Designing a nanobody against a Cytophagales HTH domain-containing protein

Target, a helix-turn-helix (HTH) domain-containing protein from Cytophagales, or possibly one domain of it: MDFITYATRLEYLIDLARKDKIPSPHILGKKFECSERTVRRMINVLRDKGFVIKYDAKNQKYSCLKS

Starting nanobody: EVQLVESGGGLVQPGGSLTLSCAASGSGSRFPVMAWYRQAPGKKRELVAGIFGNLLERYMDSVKGRFTISRDNAKNSVYLQMNSLRAEDTAVYYCAAIRRESGKSIIYWGQGTLVTVSS

In silico complex, binder last:
Amino acid sequence: MDFITYATRLEYLIDLARKDKIPSPHILGKKFECSERTVRRMINVLRDKGFVIKYDAKNQKYSCLKS
Amino acid sequence: EVQLVESGGGLVQPGGSLTLSCAASGSGSRFPVMAWYRQAPGKKRELVAGIFGNLLERYMDSVKGRFTISRDNAKNSVYLQMNSLRAEDTAVYYCAAIRRESGKSIIYWGQGTLVTVSS
């Protein structure tokens, strides 16, 4: 994935995180035309940079703590 | 209207250094993503270095350890410090600024600045 595509997807995810609206990895995988594994890796990049993003496996839902 | 102005290109000897600068002007300083690309004659334009806020920096492999990207958000500017320059670094270097507008990612390009590395 080239840098511009990757960075713009991260920017999109950050906007969703701020609104507590990150959808499931399945939905993001379809939107980004990538695997769910790739989606989870992008979410982990945000976590590594200090975003507090939790995943509820029972409800397949992300929740984002406001800073 | 968004305008990107590059500067700092020129002729330099192998092993030398240059600093490229790019200032974005127009409708404010809201470019979360900025990058430097380069294009040598007969080659595809390629990413040299990119920066996304304070979250991510990426370098092409051949410039890692020699080039450093940085930004000054107050001046809406991006810089490329190029050290230990080699002949293969000869190219036109382009500044890029990227943001989302109306749900799409829009890329703005500068006019380019020539870097020539030659004895």

The site is mostly helical, running along target residues F3 to I14 and extending to target K49. The nanobody meets it with its three binding loops, CDR1, CDR2 and CDR3, and part of its framework. Numbering is sequential along each chain, with no antibody scheme, and residues belong to the nanobody unless marked as the target's. Every structure and every effect on binding here is a computer model's judgment, not a measurement.

Each candidate is built on the current lead, the best design so far, beginning with the starting nanobody.

Candidate 1. What do A35->V, L55->Y and R58->I do together? A35 in CDR1 has no steady contact. In CDR2, L55 rests against target K49 and hydrogen-bonds to it through the backbone, while R58 lies on target F3.

Prediction: The candidate is a poorer predicted binder. The model cannot place it reliably, and no single substitution can be blamed.

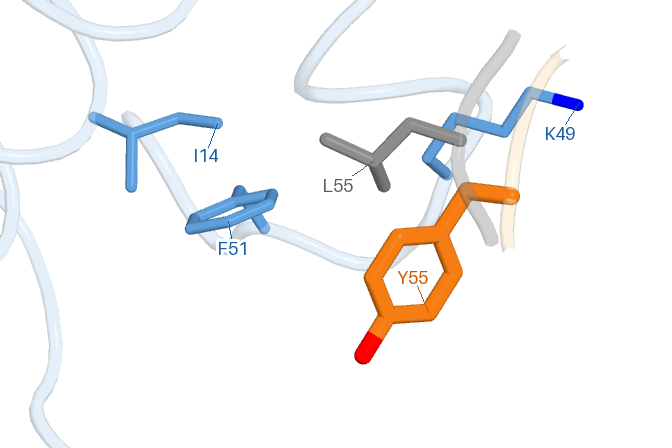
L55->Y overlaid on the earlier pose near target I14, K49 and F51, with the old side chain gray, the new one orange and target residues blue. The close-ups each come from a single predicted structure, whose polar contacts are dashed; the text goes by what most predictions agree on, which may be fewer bonds.

Candidate 2. G50 in CDR2 only grazes target F3. What happens with G50->F?

Prediction: Predicted binding is weaker, and the binding pose is uncertain. Glycine has no side chain, so a ring here may take up room that target F3 needs.

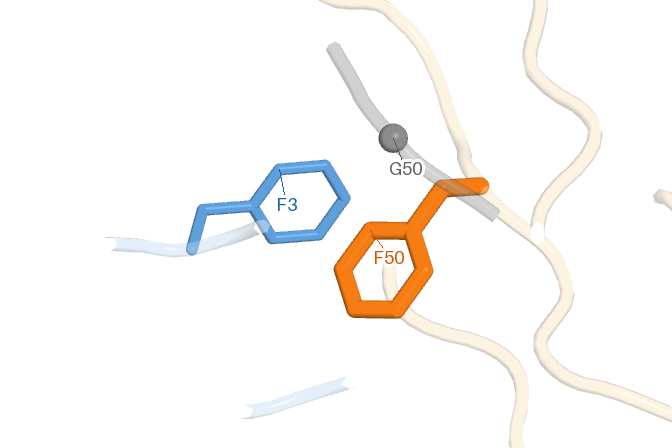
G50->F beside target F3.

Candidate 3. How does the combination of P32->G, L56->F and S105->P fare? P32 in CDR1 touches target E11, L56 in CDR2 touches target F3 and Y6, and S105 in CDR3 touches target T8.

Prediction: It is about level by the score and is not kept. G32 only brushes target E11, F56 moves to target I14, V45 and K49, and P105 meets target I4. F52 trades target E11 and I14 for target F3 and Y6, while L55 gains target F51 but loses its hydrogen bond. Gains and losses may cancel.

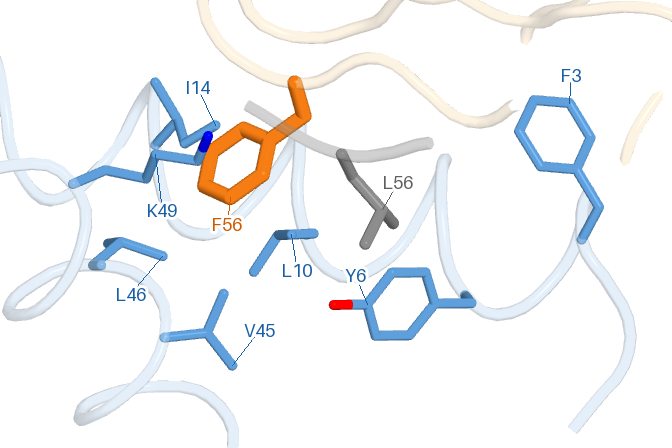
L56->F among target F3, Y6, I14, V45 and K49.

Candidate 4. What about G50->Y, F52->H and L55->R, all in CDR2? G50 skims target F3, F52 covers target A7, L10, E11 and I14, and L55 holds target K49.

Prediction: This candidate underperforms badly in silico, with no dependable pose. Crowding at position 50, a more polar ring at 52 and a positive charge near target K49 are all possible causes.

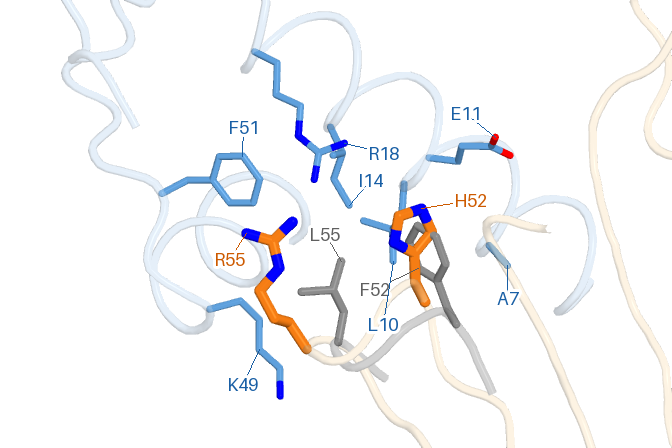
F52->H and L55->R near target A7, L10, E11, I14 and K49.

Candidate 5. M34 in CDR1 and G50 lightly touch target F3, and R58 presses against it. What follows from M34->V, G50->D and R58->K?

Prediction: Predicted binding is far weaker, and the model finds no convincing placement. A charged aspartate beside the nonpolar ring of target F3 is a plausible cost, though it is not tested alone.

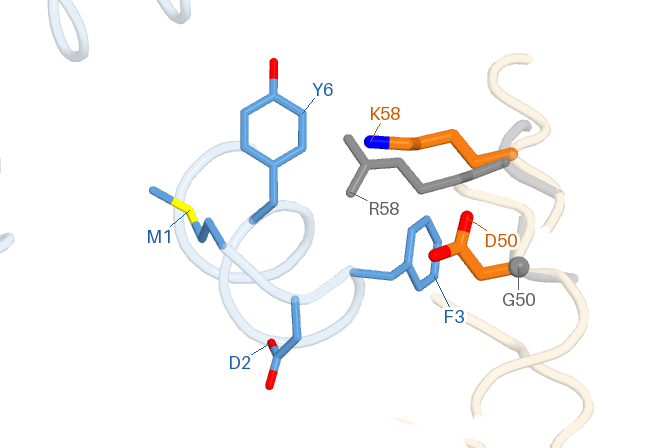
R58->K and G50->D overlaid on the earlier pose near target M1, D2, F3 and Y6.

Candidate 6. What does G50->Y do by itself, at the edge of target F3?

Prediction: The result is far inferior by the score, with no trustworthy pose. Tyrosine alone is enough for a large loss, probably because it does not fit.

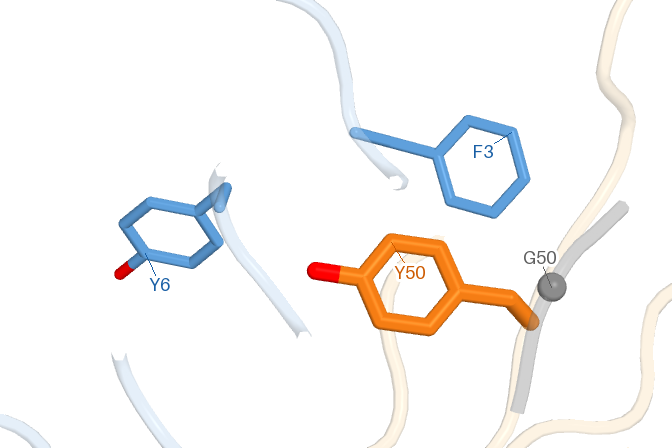
G50->Y beside target F3 and Y6.

Candidate 7. I98 in CDR3 sits against target I4. Does I98->M change anything?

Prediction: Predicted binding is essentially unchanged, and I98 stays. M98 reaches target T8 instead, while I107 takes up target I4, A35 meets target F3 and framework Y37 hydrogen-bonds to target D2. The interface seems to accommodate either nonpolar side chain.

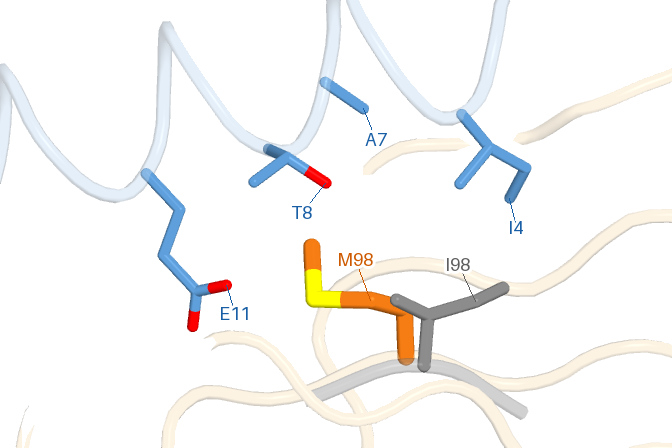
I98->M near target I4, A7, T8 and E11.

Candidate 8. What is the effect of V33->A, A35->R and F52->S? V33 in CDR1 contacts target F3 and A7, A35 has no steady partner, and F52 spans target A7, L10, E11 and I14.

Prediction: This is a much poorer predicted binder, and its pose is unresolved. Two smaller side chains probably remove nonpolar packing, and arginine may be hard to house, but these effects cannot be separated.

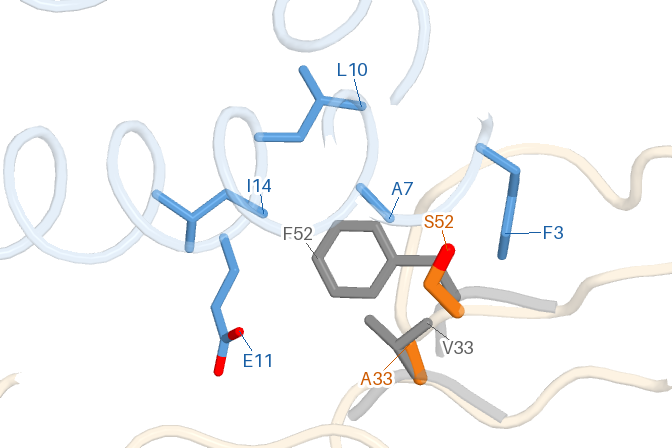
F52->S and V33->A overlaid on the earlier pose near target F3, A7, L10, E11 and I14.

Candidate 9. How does G50->L fare, putting a branched side chain where glycine just reaches target F3?

Prediction: It underperforms by a wide margin in silico and cannot be placed with confidence. Leucine, phenylalanine and tyrosine each lose on their own, which suggests that bulk is the problem.

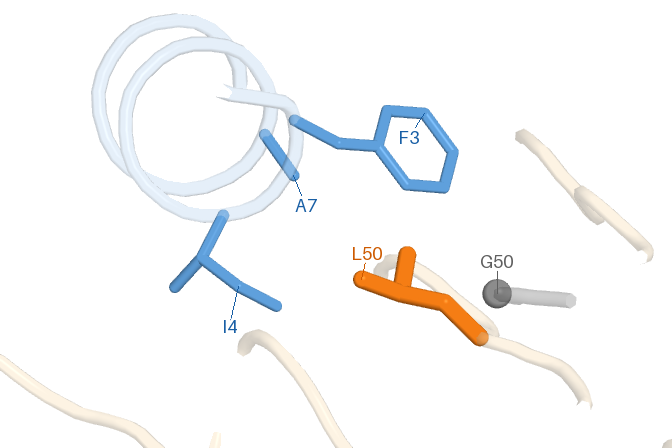
G50->L near target F3, I4 and A7.

Candidate 10. What comes of F52->M, R58->A and I107->L? F52 lies across target A7, L10, E11 and I14, R58 contacts target F3, and I107 in CDR3 grazes target I4.

Prediction: The candidate roughly ties with the current lead in silico and is set aside. M52 keeps its predecessor's partners except target I14, A58 still touches target F3, and L107 has no steady contact. R100 gains target Y12, and L55 loses its hydrogen bond. Neither the ring at 52 nor the charge at 58 appears essential.

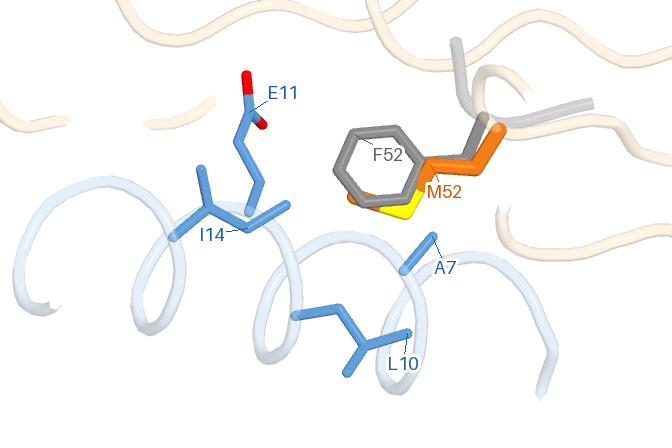
F52->M against target A7, L10, E11 and I14.

Candidate 11. F52->Y adds a hydroxyl to the ring that covers target A7, L10, E11 and I14. How does the design respond?

Prediction: The substitution is predicted to weaken binding. No reliable pose shows why, but the hydroxyl may be too bulky or too polar for this largely nonpolar patch.

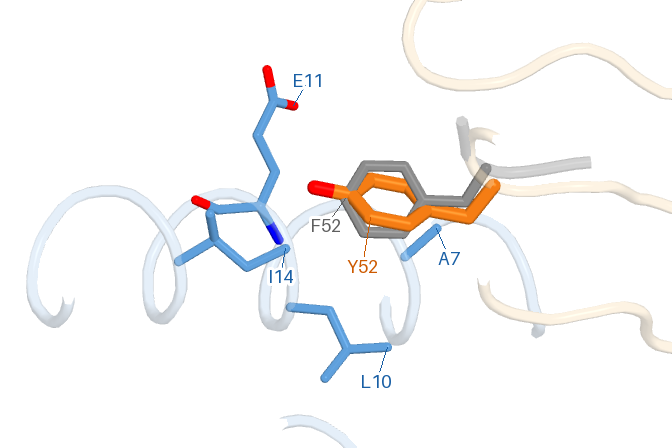
F52->Y against target A7, L10, E11 and I14.

Candidate 12. P32 leans on target E11. What does P32->G do alone?

Prediction: Predicted binding is stronger, and this becomes the current lead. G32 makes little contact with target E11, but R100 forms a salt bridge with target D15, L56 gains target A7 and I107 settles on target I4. Replacing rigid proline with flexible glycine may let the loops seat better.

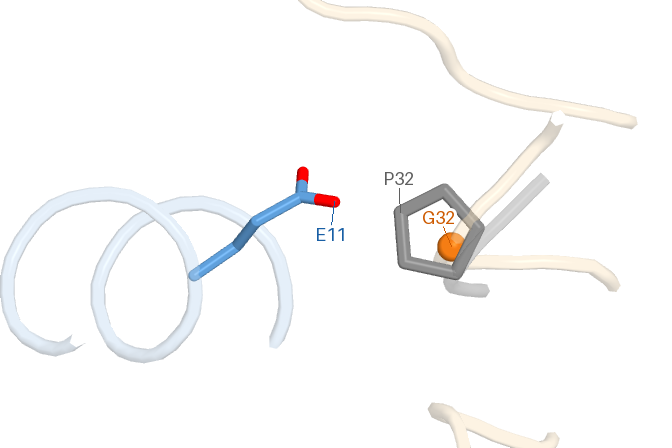
P32->G beside target E11.

Candidate 13. With G32 in place, L56 touches target F3, Y6 and A7. What does L56->F bring?

Prediction: It is inferior by the score. F56 swings to target V45 and K49, while F52 leaves target I14 and picks up target F3 and Y6. The G53 backbone gains a hydrogen bond to target E11, but R100 loses that residue and R58 loses a hydrogen bond to the backbone of target M1. The rings at 52 and 56 may compete for space.

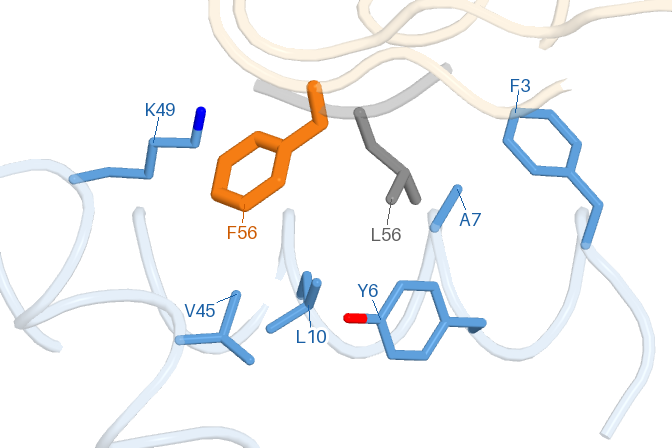
L56->F among target F3, Y6, A7, V45 and K49.

Candidate 14. What if F52->V, L56->F and E57->T come together? F52 contacts target A7, L10, E11 and I14, L56 contacts target F3, Y6 and A7, and its neighbor E57 has no steady partner.

Prediction: The candidate outperforms the current lead in silico, and all three substitutions are carried forward. V52 keeps target A7 and E11, while F56 nestles among target L10, I14, V45, L46 and K49. L55 shifts its packing from target K49 to target F51, V33 gains target E11 and R100 gains target T8. Y37 lets go of target I4, and R58 of target M1.

Since L56->F alone loses ground, its value depends on its companions. The smaller valine probably leaves room for the ring in this nonpolar hollow, although T57 may also contribute.

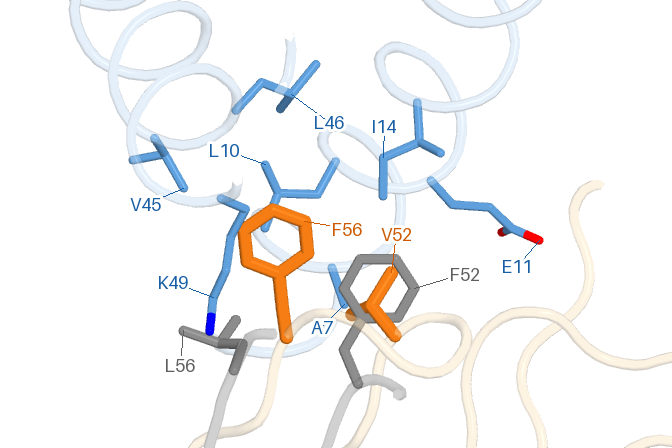
L56->F and F52->V among target A7, L10, E11, I14, V45, L46 and K49.

Candidate 15. R58 now lies along target F3 and Y6. What does R58->M do?

Prediction: The two designs are comparable by the score, so R58 remains. Methionine touches the same rings, suggesting that the nonpolar stem of arginine matters more than its charge.

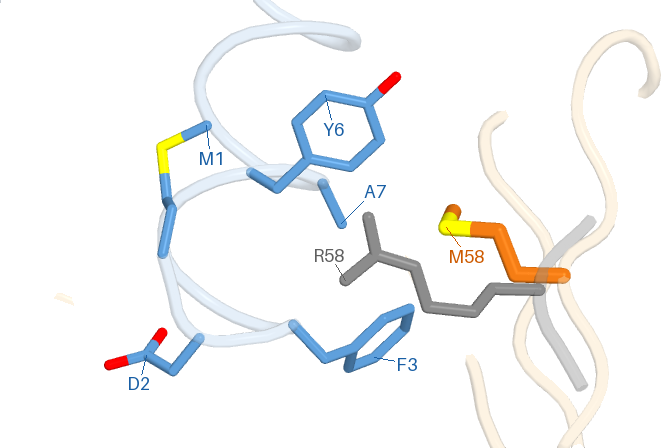
R58->M near target F3 and Y6.

Candidate 16. How does R58->K compare, keeping a positive charge where arginine meets target F3 and Y6?

Prediction: Predicted binding stays about the same, and the current lead stands. Lysine retains target F3 but not target Y6, so the latter contact seems to count for little.

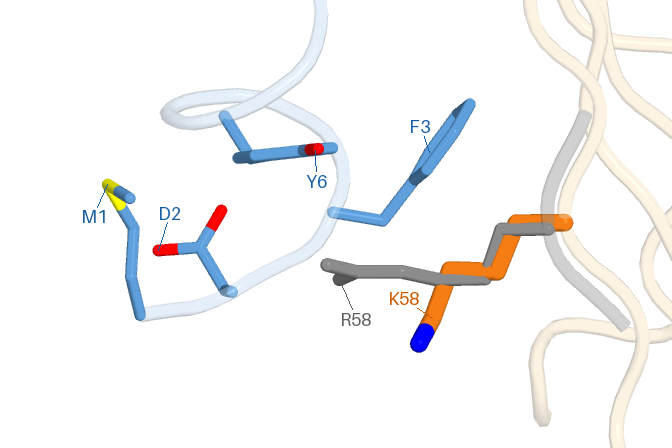
R58->K near target F3 and Y6.

Candidate 17. G53 in CDR2 has no steady contact with the target. What happens with G53->L?

Prediction: This is a better predicted binder and becomes the current lead. L53 rests on target I14, with no other contacts changing. It probably covers nonpolar surface that glycine leaves exposed.

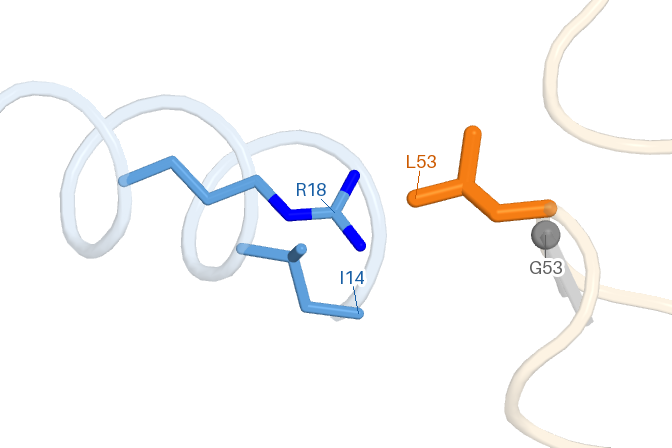
G53->L near target I14 and R18.

Candidate 18. V33 touches target F3, A7 and E11. What is the effect of V33->R?

Prediction: The substitution is predicted to weaken binding greatly and is dropped. R33 contacts target A7, hydrogen-bonds to target T8 and forms a salt bridge with target E11, but gives up target F3. G32 loses a backbone hydrogen bond to target E11, and R100 loses target T8. Meanwhile V52 gains target F3, F56 contacts target L46 and S105 hydrogen-bonds to target T8. The contacts alone do not explain so large a loss; burying a long, charged side chain may cost more than its new bonds repay.

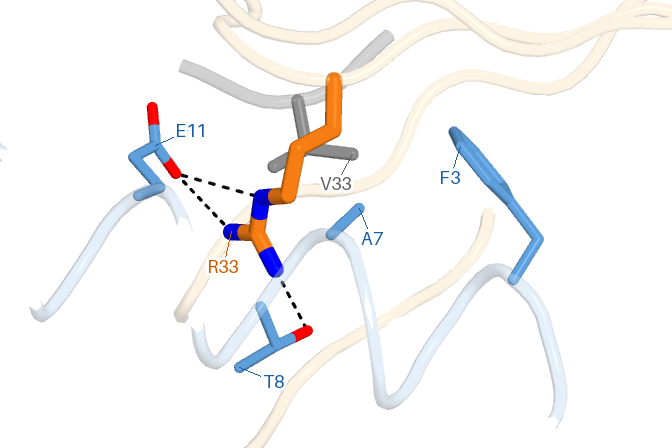
V33->R among target F3, A7, T8 and E11.

The best design overall is candidate 17, carrying P32->G, F52->V, G53->L, L56->F and E57->T. It is a far better predicted binder than the starting nanobody, and its interface is modelled with moderate confidence.

Final nanobody: EVQLVESGGGLVQPGGSLTLSCAASGSGSRFGVMAWYRQAPGKKRELVAGIVLNLFTRYMDSVKGRFTISRDNAKNSVYLQMNSLRAEDTAVYYCAAIRRESGKSIIYWGQGTLVTVSS

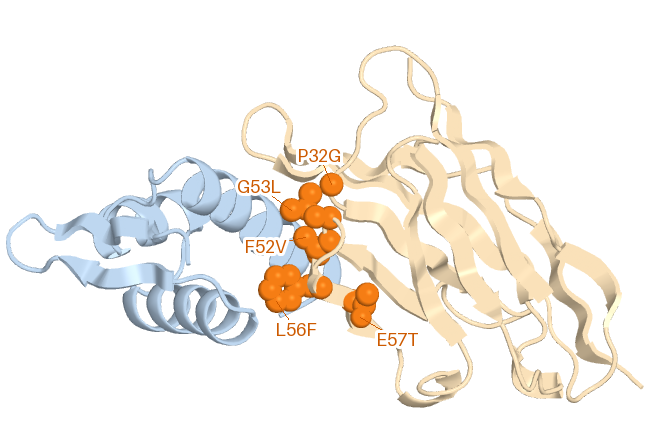
The final complex, with the target pale blue, the nanobody pale orange and side chains that differ from the start as orange spheres.

For this target, the predictions favor a mostly nonpolar interface with carefully matched side-chain sizes. In CDR2 they favor an aromatic F56 against target L10, I14, V45 and K49, accompanied by a small V52 and by T57, whose separate effects are untested. They also favor leucine at 53 over target I14. Nearby, L55 covers target I14 and F51 and makes a backbone hydrogen bond to target K49.

In CDR1 they favor glycine at 32, whose backbone bonds to target E11, and a compact, nonpolar valine at 33. V33, A35, framework L47 and R58 surround target F3, with methionine or lysine serving about as well at 58. In CDR3, nonpolar I98 and I107 cover target I4, and R100 lies on target T8.

The predictions argue against bulk at position 50, arginine at 33, tyrosine at 52, and phenylalanine at both 52 and 56. Added nonpolar bulk appears to help only where there is room for it, and a new salt bridge is no guarantee of stronger predicted binding.